Q: A tryptophan sits among the helices of the site on our target, the Clostridia UPF0342 protein GX480_00600. What suits that surface?

The target is: MNLYDHAHNLARALKESSEYKGLLEAKKKLEADPKNKEMLLDFRRCQWEMEKAKAFRKEIDELTERRMSQLAELVSANPTIQNYLMAEFRFGQVMADIQKILSDAVSEWFKSAAEFVVEDEE

The starting 86-residue minibinder is: MSKKKRKEIKKKFIKEYKKLTKLYNRISKRYDETSKKYKRMLKDPNADKKEERKVLLRLAFRQRMANRLFSAIQNAFIKFFKDLSQ

In silico complex, binder last:
Amino acid sequence: MNLYDHAHNLARALKESSEYKGLLEAKKKLEADPKNKEMLLDFRRCQWEMEKAKAFRKEIDELTERRMSQLAELVSANPTIQNYLMAEFRFGQVMADIQKILSDAVSEWFKSAAEFVVEDEE
Amino acid sequence: MSKKKRKEIKKKFIKEYKKLTKLYNRISKRYDETSKKYKRMLKDPNADKKEERKVLLRLAFRQRMANRLFSAIQNAFIKFFKDLSQ
């Protein structure tokens, strides 16, 4: 069995996993009310902007922080969104585990790229 | 390929790599901290359920972004070596 046959077998196992099926079911329920989906997407956009600001030491104004807090309250109190987030978390752990297995197997590839960065930095 | 073009390819890669790894490292650290907090809350029968749901929000976001940033770093390596092979 060649490399790509193994990759297809992994993809099939992912599609058949209870974590992936649970994610698809929770996503269907989330999308049944477009307001819930829109609220979650707005919240994620705000989370990303705040995380970027912190990483690059940019100022965040008070209106943005208040909006983020208000969205967090609404999202956390919504059982449909909460079920989706739990399902996404469970499937995300499966994906993180697989990515770690793959990256560990080819760690010399990543080391080589990092060495180019160190050697050429001036 | 010219020495100038090779240097430009390396410069673009280094800039993108540094940006992505800074974001990845920050999110990964915050994910680890949040994961420990969430696990403790799940074991505590007196834990505030409202706070627990908020912690889940942060945990789910950080996991999602860490996965995306990790994939972006891998794609940056692939592009870098592809560009150098020309």
């Amino acid at each position: 069995m060649n490399l790509y046959d193994h990759a297809h077998n992994l993809a099939r196992a992912l599609k058949e996993s209870s974590e992936y099926k649970g994610l698809l079911e929770a996503k269907k329920k989330l999308e049944a009310d477009p307001k819930n989906k829109e609220m979650l997407l707005d919240f994620r956009r705000c989370q990303w902007e705040m995380e970027k600001a912190k990483a690059f030491r940019k100022e965040i104004d008070e209106l943005t922080e208040r909006r983020m807090s208000q969205l967090a309250e609404l999202v956390s109190a919504n059982p449909t969104i909460q079920n989706y987030l739990m399902a996404e978390f469970r499937f995300g752990q499966v994906m993180a585990d697989i990515q770690k297995i793959l990256s560990d197997a080819v760690s010399e590839w990543f080391k080589s790229a990092a060495e180019f960065v160190v050697e050429d930095e001036e | 390929m010219s020495k100038k073009k090779r240097k430009e390819i390396k410069k673009k890669f280094i800039k993108e790599y540094k940006k992505l790894t800074k974001l990845y490292n920050r999110i990964s650290k915050r994910y680890d901290e949040t994961s420990k907090k969430y696990k403790r809350m799940l074991k505590d029968p007196n834990a505030d359920k409202k706070e627990e749901r908020k912690v889940l929000l942060r945990l789910a976001f950080r996991q999602r972004m860490a996965n995306r940033l990790f994939s972006a770093i891998q794609n940056a390596f692939i592009k870098f070596f592809k560009d150098l092979s020309q």

A: We can compare mutants, each made from the best design so far. All structures and binding outcomes here are predictions, with no experiment behind them.

Q: Suppose the binder's Arg62, in helix 2, goes to Met. What happens to binding?

A: Predicted binding stays put. Neither the start nor this mutant can be placed reliably on the target, so there are no contacts to compare.

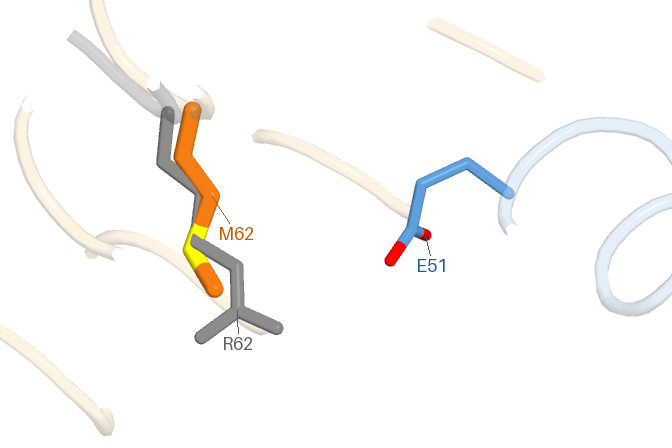
Arg62 to Met beside target Glu51, with the old side chain gray, the new one orange and target residues blue. Only one of the repeated predictions is pictured each time, with dashes for its possible hydrogen bonds; the text goes by what most predictions agree on, which may be fewer bonds.

Q: What would you expect from Lys54 to Asn in the binder's helix 2?

A: Expect weaker binding, likely. A positive charge is removed, but without a dependable pose the cause is unclear.

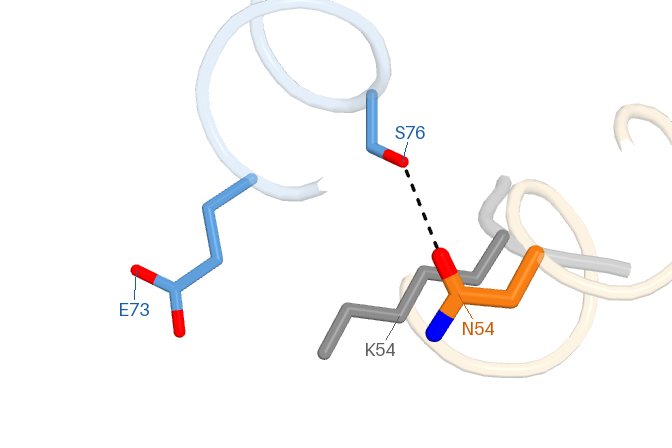
Binder Lys54 to Asn, with target Glu73 and Ser76.

Q: With Phe81 to Trp, late in helix 2, is binding tightened or loosened?

A: Seemingly neither, in the prediction. The mutant can be placed, but its larger ring only grazes target Phe116.

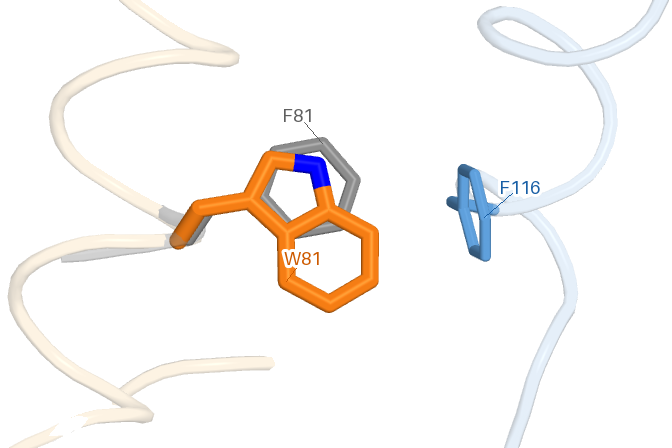
Phe81 to Trp near target Phe116, with the old binder overlaid on the new pose.

Q: What happens when helix 2 carries Arg64 to Pro and Ile78 to Glu?

A: Modelled binding probably stays level. Proline usually strains a helix, but the pose is uncertain both before and after, so this says little about tolerance.

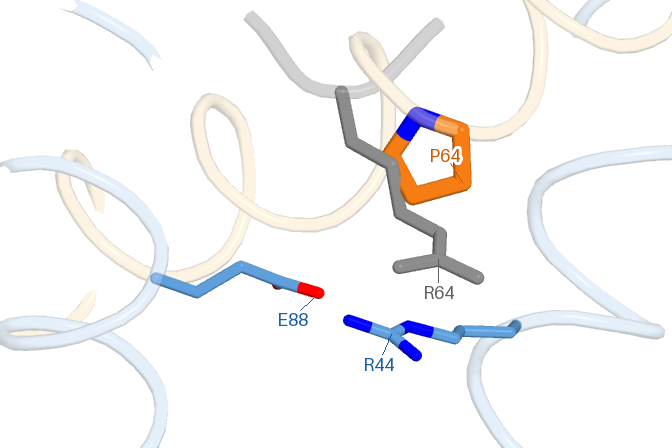
Arg64 to Pro, with target Arg44 and Glu88.

Q: Would Phe70 to Met, also in helix 2, improve the design?

A: No, it's predicted to be a lateral change. The flexible methionine replacing the ring finds no consistent partner on the target.

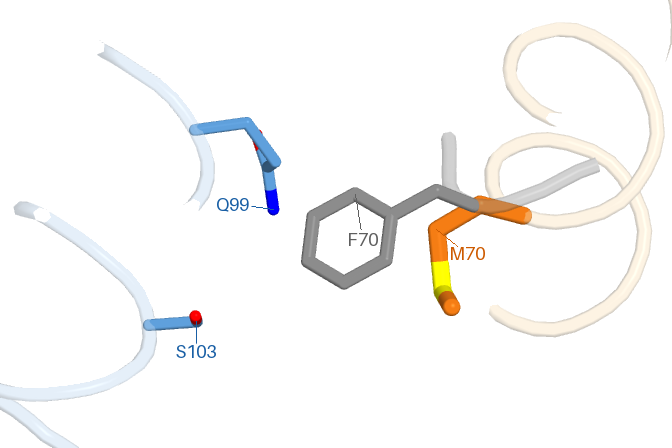
Phe70 to Met, with target Gln99 and Ser103.

Q: Suppose we combine Lys22 to Ile in helix 1 with Phe61 to Tyr, Phe77 to Asp and Phe81 to Val in helix 2. What happens?

A: Computed binding stays put. Ile22 rests against target Phe56, while Tyr61 hydrogen-bonds to the backbone of target Gln47 and Trp48 and leans on Gln47 and Glu51. Asp77 only brushes target Phe110 and Ala113, and Val81 holds no lasting contact.

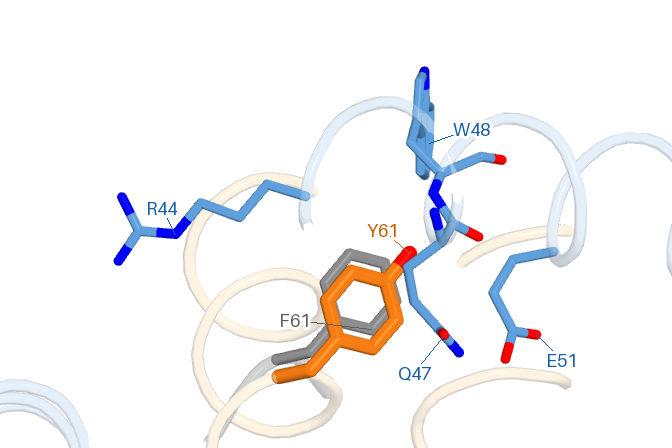
Phe61 to Tyr, with target Arg44, Gln47, Trp48 and Glu51.

Q: What would you expect from Arg30 to His in helix 1?

A: Expect roughly unchanged binding. The shorter, mostly neutral histidine hardly reaches target Glu51.

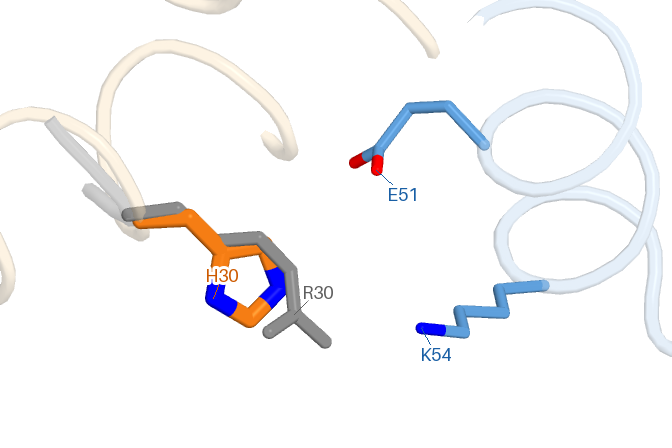
Arg30 to His, with target Glu51 and Lys54.

Q: With Lys10 to Arg and Tyr38 to Val in helix 1, plus Ala60 to Gln and Asn67 to Asp in helix 2, is binding tightened or loosened?

A: Loosened, by the look of the prediction. No trustworthy pose explains it, and none of the four can be singled out.

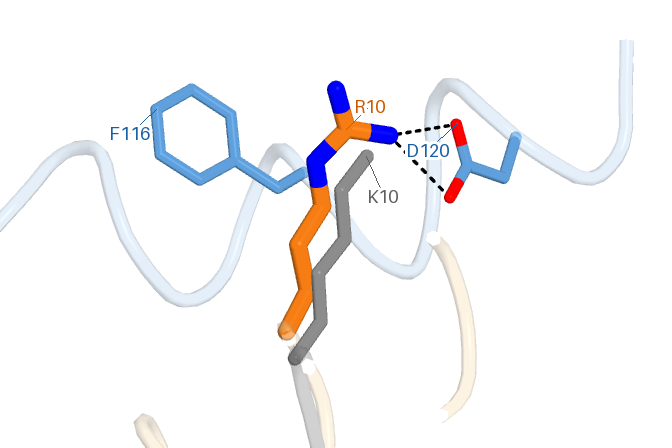
Lys10 to Arg near target Phe116 and Asp120, with the old binder overlaid on the new pose.

Q: What happens when the binder carries Arg26 to Ile in helix 1, with Leu56 to Ile, Gln63 to Asn and Arg64 to Gln in helix 2?

A: Modelled binding probably deteriorates. The placement is again uncertain, so contacts offer no reason. The start remains the best design so far.

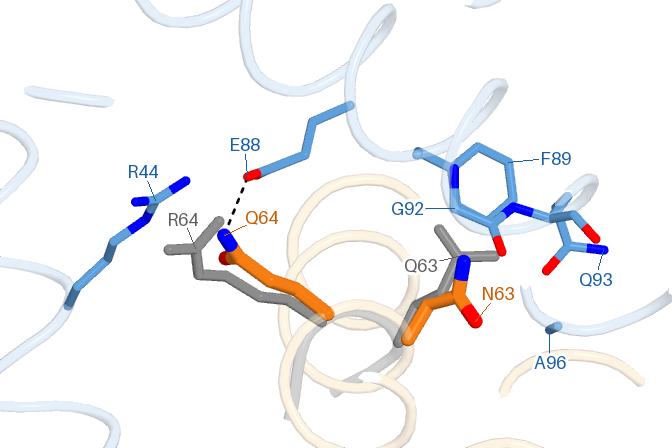
Gln63 to Asn and Arg64 to Gln, with target Arg44, Glu88, Phe89, Gly92, Gln93 and Ala96.

Q: Would Phe80 to Tyr, late in helix 2, be an improvement?

A: No, a sideways move is predicted. The ring gains a hydroxyl but has no stable hold on the target.

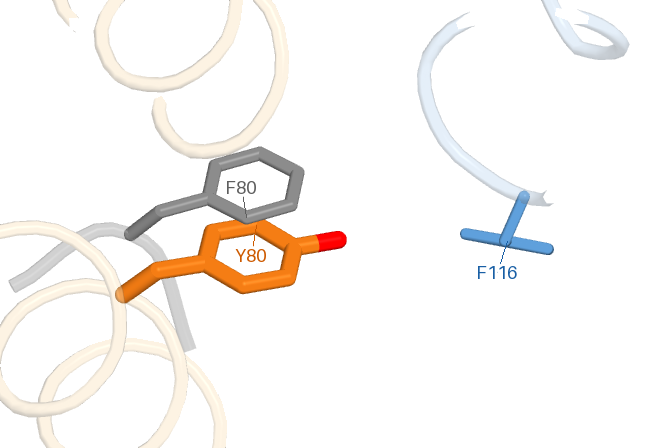
Phe80 to Tyr, with target Phe116.

Q: Suppose Phe77 goes to Val in the same helix. What happens to binding?

A: Predicted binding increases greatly. Where the start has no settled pose, Val77 nestles against target Phe110 and Ala113. A compact nonpolar side chain plausibly fits where phenylalanine is too bulky. Aspartate is also small but is charged, which may explain its slight contact, though it comes with other substitutions. This mutant becomes the best design so far.

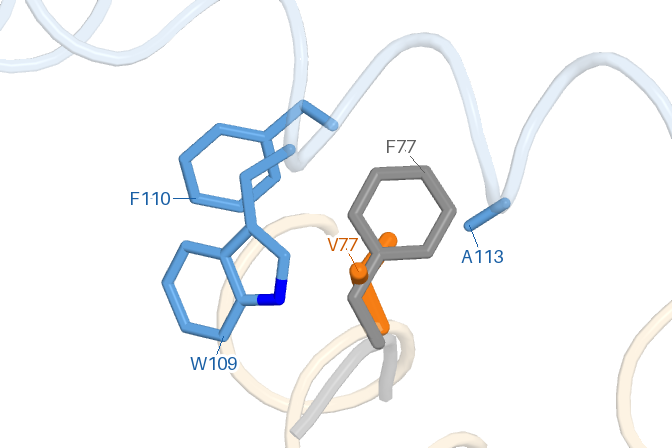
Phe77 to Val, with target Trp109, Phe110 and Ala113.

Q: What would you expect from adding Arg26 to Phe and Lys54 to Phe, one on each binder helix?

A: Expect much stronger binding, probably. Position 26 gives up a salt bridge to target Glu51 but still lies against target Lys54 and Ala55. Binder position 54 trades its salt bridge with target Glu73 for packing against Ala72, Glu73 and Ser76.

Elsewhere, binder Arg62 now pairs with target Glu51, Ile27 meets target Trp48 and Phe61 meets target Arg44, while Gln63 loses a hydrogen bond to the backbone of target Gln93. Nonpolar rings may cover these alanine-containing patches better than charged chains do, though neither substitution is isolated. Both carry forward.

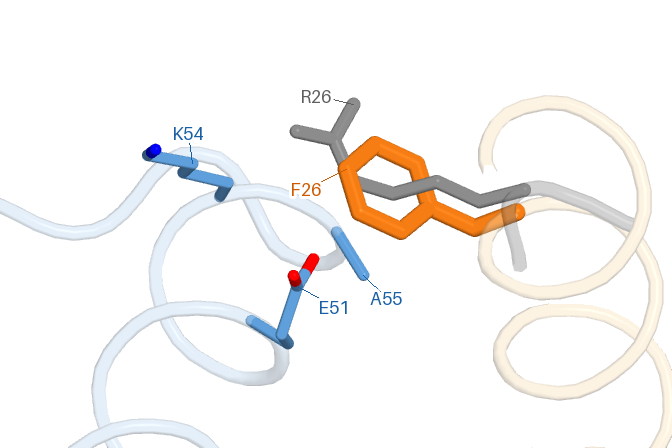
Arg26 to Phe, with target Glu51, Lys54 and Ala55.

Q: With Leu59 to Met, Phe61 to Gly, Asn67 to Ile and Phe70 to Lys along helix 2, is binding tightened or loosened?

A: Tightened, going by the prediction. Met59 sits against target Phe89, as leucine does. Gly61 surrenders the ring's packing against target Arg44, Gln47, Trp48 and Glu51, and merely skims Gln47. Ile67 replaces a hydrogen bond to the backbone of target Gly92 with packing against Gly92 and Ala96, and its own backbone hydrogen-bonds to target Gln99. Lys70 keeps target Gln99 but loses Ser103.

Binder Arg30 also gains packing against target Glu51, as does Leu56 against target Leu85, and the Arg58 backbone hydrogen-bonds to target Gln47. Binder Gln63 leaves target Gln93. Ile67 may suit the shallow glycine and alanine surface, but the gain belongs to the group, and all four are kept.

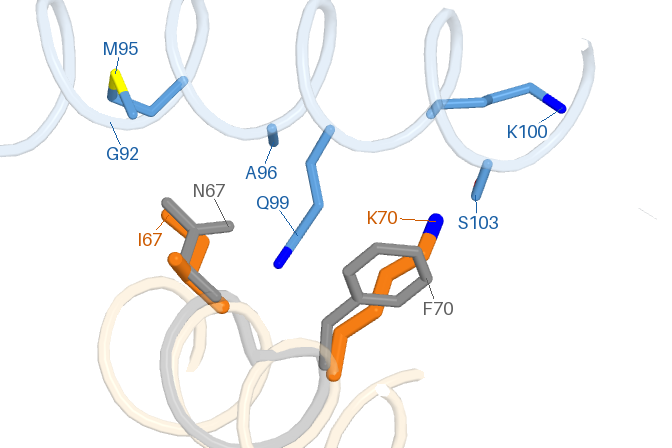
Asn67 to Ile and Phe70 to Lys, with target Gly92, Met95, Ala96, Gln99, Lys100 and Ser103.

Q: What happens when helix 2 then carries Arg62 to Asn and Ile78 to Arg?

A: Modelled binding probably deteriorates. Asn62 loses the salt bridge to target Glu51 and scarcely reaches it or Gln47. Arg78 still lies against target Trp109, but brings charge to a nonpolar contact. The newly gained contacts of binder Arg30, Leu56 and Arg58 disappear too. Either substitution could be responsible, and neither is kept.

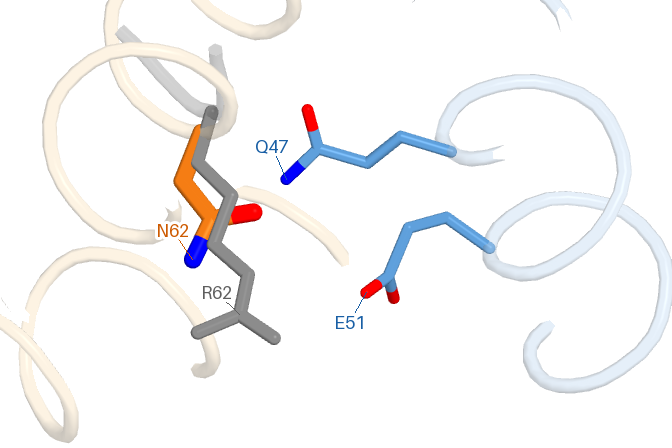
Arg62 to Asn, with target Gln47 and Glu51.

Q: Would reverting Lys70 to Phe improve on the best design so far?

A: No, it's computed as a lateral change. The ring keeps target Gln99 and regains Ser103 without clear benefit, suggesting that position 70 contributes little to the earlier gain. Lys70 stays.

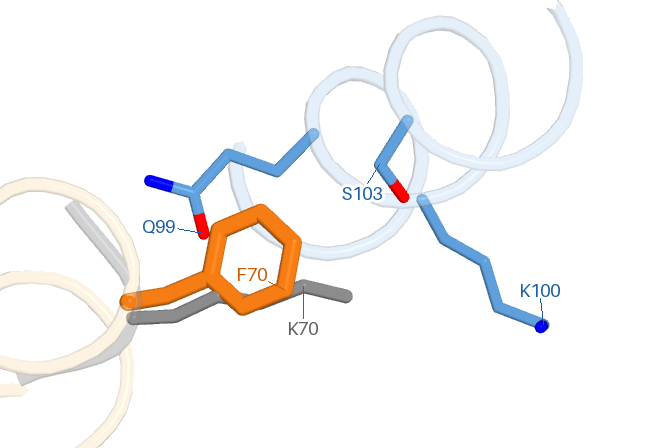
Lys70 to Phe, with target Gln99, Lys100 and Ser103.

Q: Suppose the binder's Phe54 goes to Ile. What happens to binding?

A: Predicted binding stays put. Ile54 holds target Ala72 and Glu73 but loses Ser76. Meanwhile, binder Lys18 forms a salt bridge with target Asp120, Lys50 rests against target Glu73, and the Arg53 backbone hydrogen-bonds to target Gln82. An aromatic ring seems dispensable here, but with no gain, Phe54 stays.

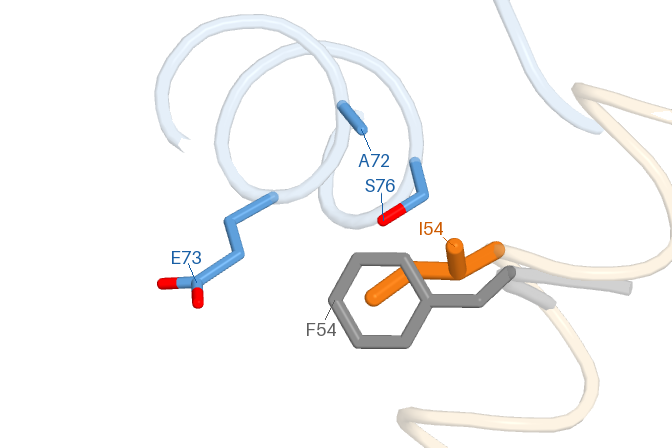
Binder Phe54 to Ile, with target Ala72, Glu73 and Ser76.

Q: Which design is best overall?

A: The one carrying Phe26, Phe54, Met59, Gly61, Ile67, Lys70 and Val77. It ranks far above the start and has a confidently predicted interface.

Its sequence is: MSKKKRKEIKKKFIKEYKKLTKLYNFISKRYDETSKKYKRMLKDPNADKKEERFVLLRMAGRQRMAIRLKSAIQNAVIKFFKDLSQ

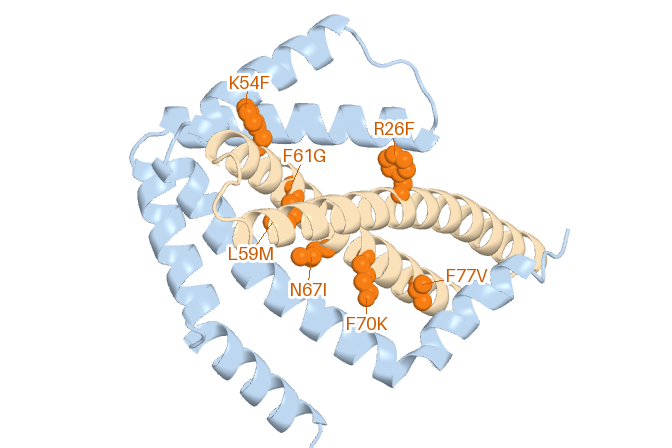
The final complex, with the target pale blue, the binder pale orange and side chains that differ from the start as orange spheres.

Q: So what does this target want from a binder?

A: Most clearly, the predictions favor a compact nonpolar residue at binder position 77, against target Phe110 and Ala113. From grouped substitutions, they also favor hydrophobic residues at 26, 54 and 67, over target Ala55, Ala72 and Ala96 respectively, and a long positive side chain at 62 to reach target Glu51. Position 54 accepts Phe or Ile, and 70 accepts Lys or Phe.

In the final model, binder Leu23, Met65 and Leu69 surround the target's Trp48, while Ile78 and Phe81 cover target Trp109, and Leu56, Leu57 and Met59 cover the target's Leu85 and Phe89 patch. The predictions argue against a bulky ring at 77 and, less certainly, against charge there or pairing a short neutral residue at 62 with arginine at 78.